# Mutating a minibinder against ribonuclease VapC

The target was the bacterial ribonuclease VapC.

Target sequence: MLVDTDVLIWYMRGNRNAFNAIEKKNNFHISVITYIELVQGMRNKMELNALRKSLRNWNVSIIYITEEISAKAMFYVEQHYLSQSIELADVFIGATAVAYGLPLLTGNEKHYKPLKDVRVTRFHP

Starting binder sequence: RKLSKAERELLARAFAAYNEYLEENPEAAEEVETDEEAERQYYEGLSVLGLSDEEVEVVKRLLA

Backbone model:
Amino acid sequence: MLVDTDVLIWYMRGNRNAFNAIEKKNNFHISVITYIELVQGMRNKMELNALRKSLRNWNVSIIYITEEISAKAMFYVEQHYLSQSIELADVFIGATAVAYGLPLLTGNEKHYKPLKDVRVTRFHP
Amino acid sequence: RKLSKAERELLARAFAAYNEYLEENPEAAEEVETDEEAERQYYEGLSVLGLSDEEVEVVKRLLA
Repeated sequence: MLVDTDVLIWYMRGNRNAFNAIEKKNNFHISVITYIELVQGMRNKMELNALRKSLRNWNVSIIYITEEISAKAMFYVEQHYLSQSIELADVFIGATAVAYGLPLLTGNEKHYKPLKDVRVTRFHP
Repeated sequence: RKLSKAERELLARAFAAYNEYLEENPEAAEEVETDEEAERQYYEGLSVLGLSDEEVEVVKRLLA
């Protein structure tokens, strides 16, 4: 299971559905893009330390951007080059899910619908 | 070192509490100049948002 950034943001806001969804996983994957987005949202070292502790406790595996992921991201952008609603982060996260054959847990299903072969497991906050 | 479910729930509550604290007190993040001050403000925020003294001490141990 690849977990999208929004699910982890809901968790940090105290959402019980997000907590329960994450707690059901012994481990899960996140894209390095998700890790970067989460870190950019931290407002001090204590929040960052808490984030790192939680990710370690969940045995989170970070998937880095490989050549294959980059190539898939390029393909997605070329297919949707006129769309201003497709975010670079979503393209890379979607490409990661497809390259690793992982379903993507997200509440942002609309963002991934245009991306071919992304298998979405819908998260409801 | 593995955390218990109760410890994981406490960390989740700490995340939510501190996030709410900064939303209600945005200037508090701007007033912090040192790591020691950031640490003090973080735990102060947890207390304000309803973690007991015992719960804050557990969070301190978990984040040490």

All structures and effects on binding described here were predicted by computer, and none was measured in the laboratory.

## A16L

A16L was predicted to weaken binding severely. The binder's A16, in helix 1, had only grazed target M12, R13 and G14, and with leucine the complex could not be modelled with confidence. Alanine probably sat so close to the target that a longer side chain had nowhere to go.

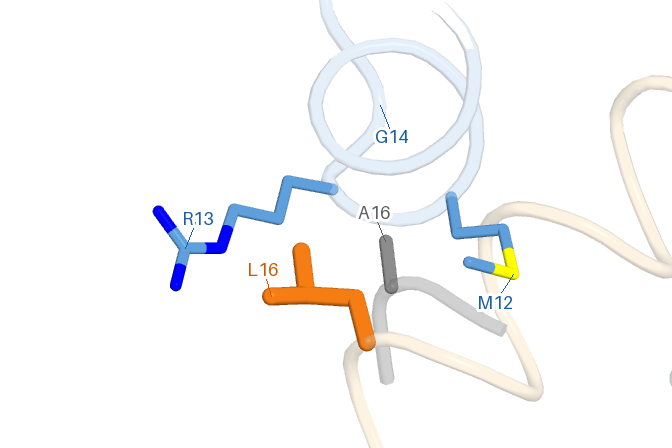
A16L beside target M12, R13 and G14, with the old side chain in gray, the new one in orange and target residues in blue. These views use one predicted model apiece and draw its polar contacts as dashes; a bond that most other predictions lack is treated as absent in the text.

## A16V

Predicted affinity was lower with A16V than for the running best, still the starting design. Valine packed against target R13, but the binder's F15 lost its contact with target Y11. Together with the leucine result, this suggested a tight spot where extra bulk cost more than a new contact repaid.

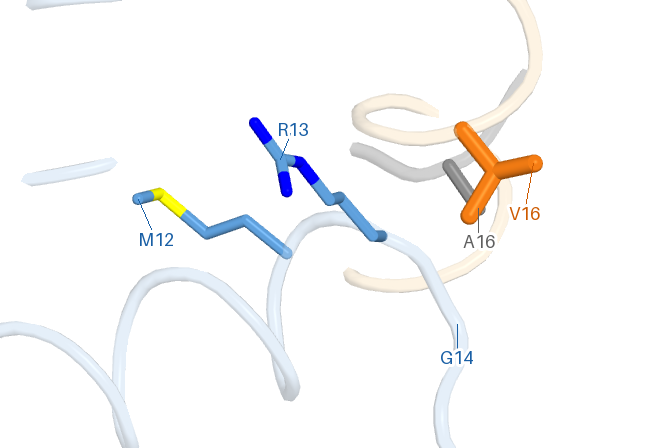
A16V with target M12, R13 and G14.

## F15E

F15E was computed to be unfavorable. From helix 1, the phenylalanine had rested on a hydrophobic patch formed by target Y11, M12, A50 and L51. Glutamate gave up that packing for a hydrogen bond to target S54, which was probably poor compensation for bringing a charge onto a nonpolar surface.

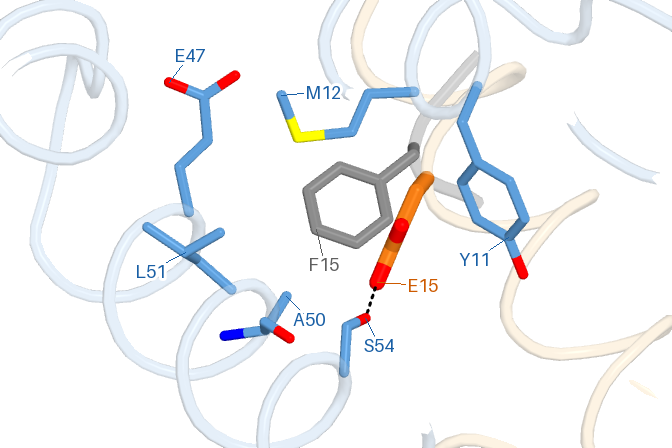
F15E among target Y11, M12, E47, A50, L51 and S54.

## L22F

L22F lowered the predicted affinity. Both side chains packed against target R43 from helix 1, and the mutant even gained a backbone hydrogen bond between binder A16 and target M12. The contacts did not explain the loss.

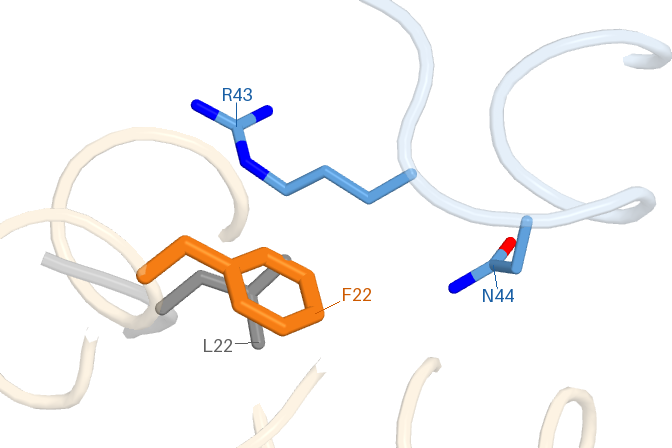
L22F next to target R43 and N44.

## R8N

R8N was computed to be about neutral, so the running best kept arginine. This helix 1 residue had packed on target E23 and N57 and formed a salt bridge with E23, whereas asparagine hydrogen-bonded to both. Further along the helix, A16 engaged target M12 and R13, while F15 lost target Y11. The salt bridge appeared to be replaceable by uncharged polar contacts.

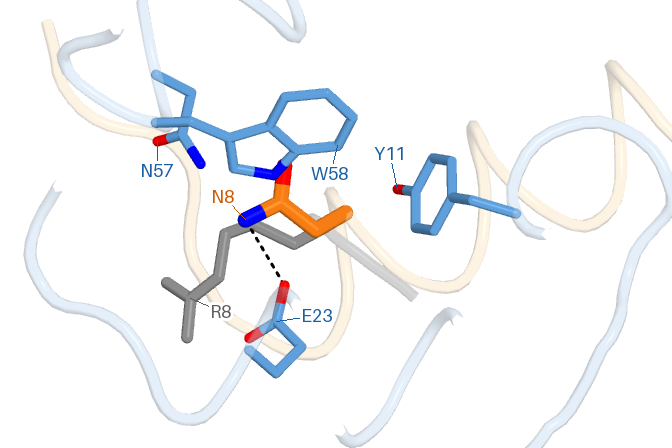
R8N with target Y11, E23, N57 and W58.

## L3I

Predicted affinity was essentially unchanged by L3I, and it was not kept. In the binder's N-terminal loop, isoleucine still packed on target N57 but lacked leucine's backbone hydrogen bond to it. Binder K5 gained packing on target F19 and E23, and binder R8 a hydrogen bond involving the backbone at target W58. Meanwhile, the binder's A12 lost target Y11 and F19, and its F15 lost Y11. The gains and losses seemingly cancelled.

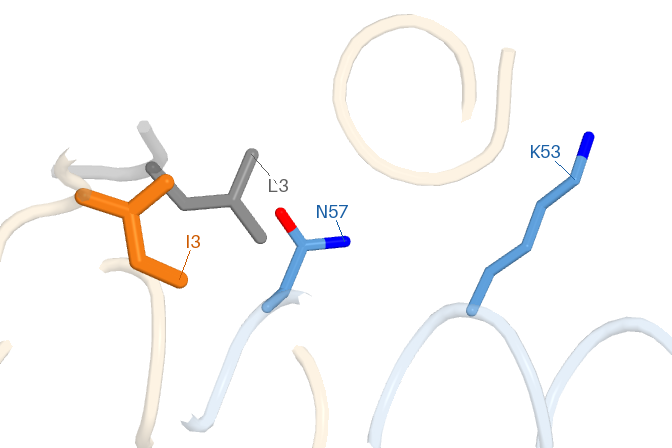
L3I near target K53 and N57.

## Y42F

Y42F was predicted to weaken binding. The ring, in binder helix 3, still lay against target M46, but binder F15 and Y18 lost their packing on target Y11 and N44, respectively. The tyrosine hydroxyl had no hydrogen bond to the target, so any contribution was probably indirect, perhaps in positioning the binder's helices.

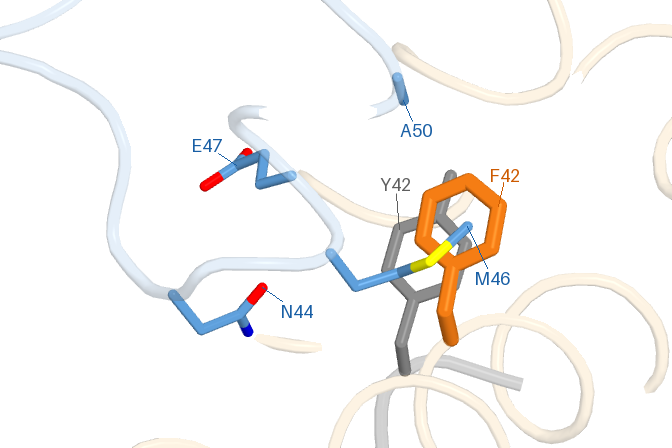
Y42F with target N44, M46, E47 and A50.

## E39A

E39A made little difference to predicted affinity and was not carried forward. The helix 3 glutamate had packed on target M46, which alanine only brushed. Binder L63 picked up contact with M46, and A16 with target M12 and R13, while F15 lost target Y11. With other binder side chains around the methionine, the glutamate was apparently dispensable.

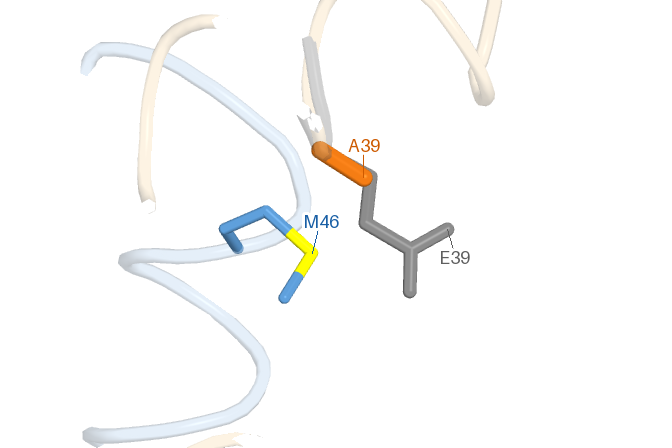
E39A beside target M46.

## L63P

L63P was computed to be strongly unfavorable. The leucine, near the end of binder helix 4, had packed against target A50 and K53, and the mutant gave no reliable binding pose. Proline lacks both leucine's reach and the amide hydrogen that a helix needs. It may also have disturbed the backbone hydrogen bond between neighboring L62 and target K53.

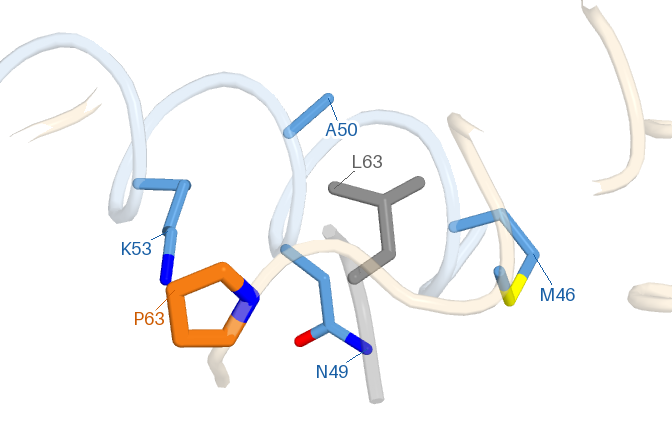
L63P, laid onto the earlier design's pose, with target M46, N49, A50 and K53.

## Y42T

Predicted affinity was far lower with Y42T. Where tyrosine had covered target M46, threonine left no confidently placed complex to inspect. A short, β-branched side chain could hardly fill the space of an aromatic ring, and it suits a helix less well. Since phenylalanine had also fallen short, though by less, both ring and hydroxyl seemed to matter.

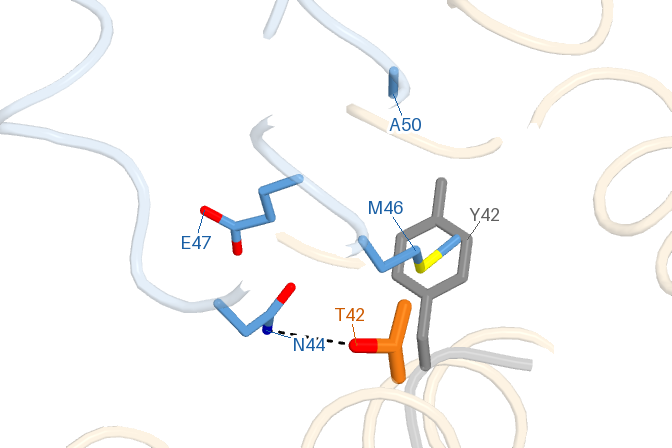
Y42T with target N44, M46, E47 and A50.

## A38I

A38I was predicted to strengthen binding and became the running best. The helix 3 alanine had made only glancing contact with target M46, whereas isoleucine reached target N44 and packed against it. Binder A16 also gained its backbone hydrogen bond with target M12, but that bond had appeared in neutral and unfavorable designs too. The likelier explanation was that isoleucine filled spare room at the interface.

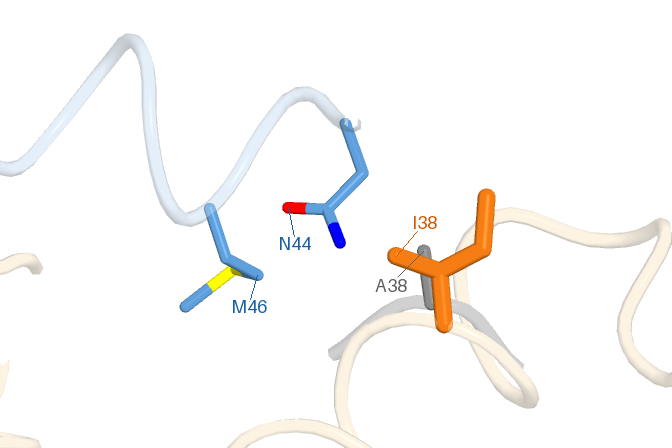
A38I next to target N44 and M46.

## R8E

Added to A38I, R8E raised the predicted affinity again and was carried forward. Arginine's salt bridge to target E23 disappeared, while glutamate packed on target F19 and N57 and hydrogen-bonded to N57. The binder's K5 took over the salt bridge with E23, and its L11 gained packing on target K53.

As asparagine had hinted, position 8 did not need a positive charge. The benefit may have come from the rearranged contacts along helix 1, which kept E23 paired while adding packing.

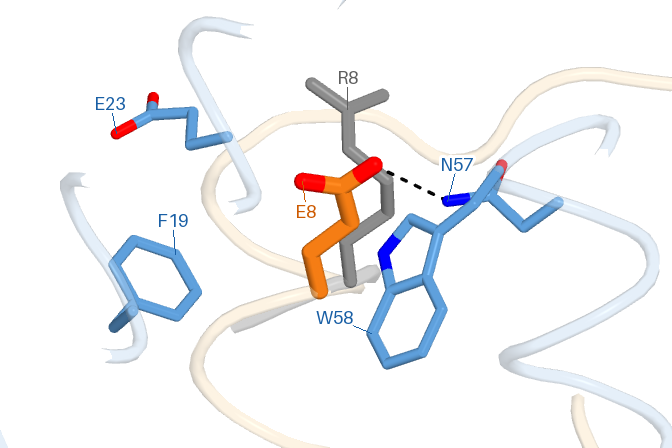
R8E with target F19, E23, N57 and W58.

## Y18Q

Y18Q was computed to be unfavorable relative to the running best, A38I+R8E. The helix 1 tyrosine had packed on target E47 and hydrogen-bonded to target N44. Glutamine retained only the packing. Although its amide can form hydrogen bonds, it probably lacked the reach and rigidity with which the ring presented a hydroxyl to N44.

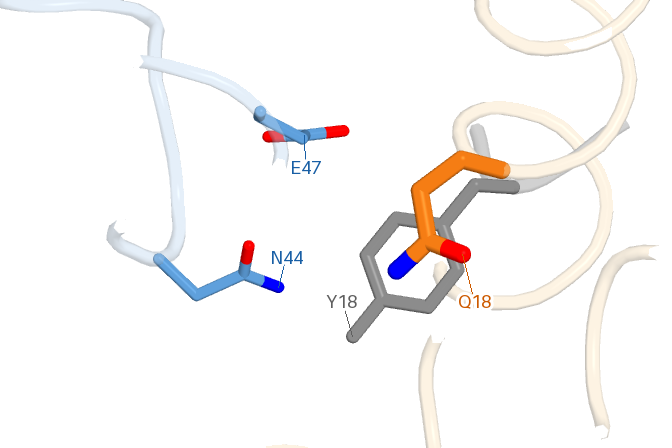
Y18Q beside target N44 and E47.

## N19Q

Predicted affinity also fell with N19Q. The binder's asparagine, in helix 1, had hydrogen-bonded to target R43, whereas glutamine merely skimmed target M12, R13, R43 and E47. The amide group was the same, so the extra methylene presumably carried it out of bonding position.

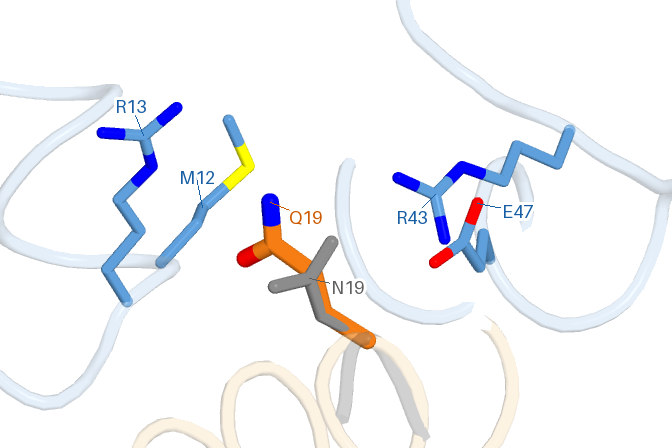
N19Q among target M12, R13, R43 and E47.

## F15M

F15M gave higher predicted affinity and joined A38I+R8E in the running best. By this stage the phenylalanine packed on target M12, A50 and L51, and methionine kept M12 and A50 without adding a partner. The contacts alone therefore did not account for the gain. Unlike glutamate, methionine preserved the site's nonpolar character, and its flexible chain may have fitted more comfortably than a rigid ring.

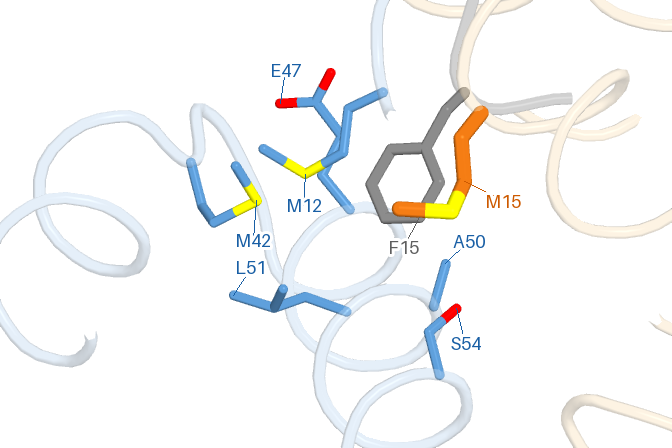
F15M with target M12, M42, E47, A50, L51 and S54.

## R1M

R1M was predicted to leave binding about the same and was not adopted. The binder's N-terminal arginine had no persistent contact with the target, and methionine only lightly touched target R56 and N57. This loop position probably lay too far out on the rim to matter much.

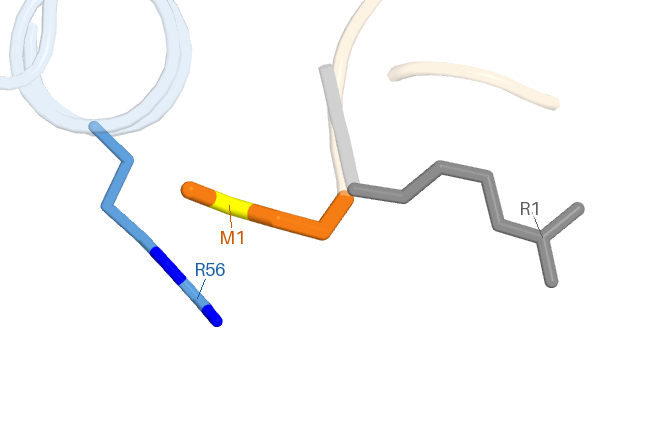
R1M near target R56.

## The resulting design

The best design overall was A38I+R8E+F15M. Its predicted affinity was far higher than that of the starting binder, and its interface was modelled with confidence. E8 no longer made a steady target contact in this complex, although the K5 and L11 contacts that arrived with it persisted.

Final binder sequence: RKLSKAEEELLARAMAAYNEYLEENPEAAEEVETDEEIERQYYEGLSVLGLSDEEVEVVKRLLA

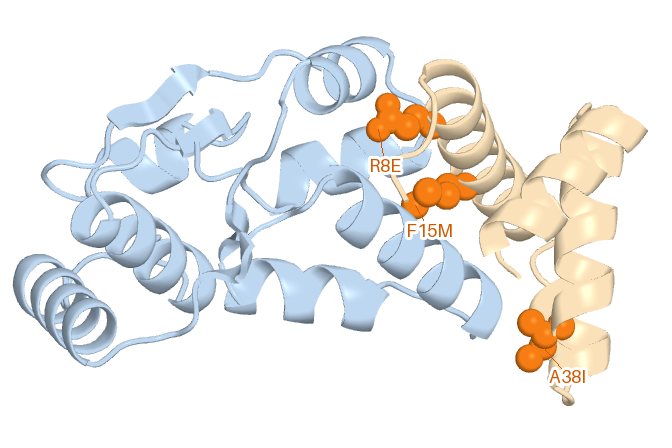
The whole final complex, with the target in pale blue, the binder in pale orange and the side chains that differ from the start as orange spheres.

## What VapC wants from a binder

Along binder helix 1, the predictions favored a flexible hydrophobic residue at position 15, methionine against target M12 and A50, followed by a small alanine at 16. They also favored polar groups of the proper reach, with Y18 bonding to target N44 and N19 to target R43, and preferred leucine to phenylalanine at 22. Glutamate did best at position 8, with binder K5 supplying the positive partner for target E23.

On the other helices, the predictions favored isoleucine at 38 against target N44, tyrosine at 42 over target M46, and leucine at 63 against target A50 and K53. Binder D35 paired with target K45 and binder Y43 packed on target M46, though neither was varied. Positions 1, 3 and 39 tolerated the mutations tried.

The largest predicted losses came from leucine at 16, threonine at 42 and proline at 63. The predictions also argued against valine at 16, a negative charge at 15, glutamine at 18 or 19, and removing the hydroxyl from Y42.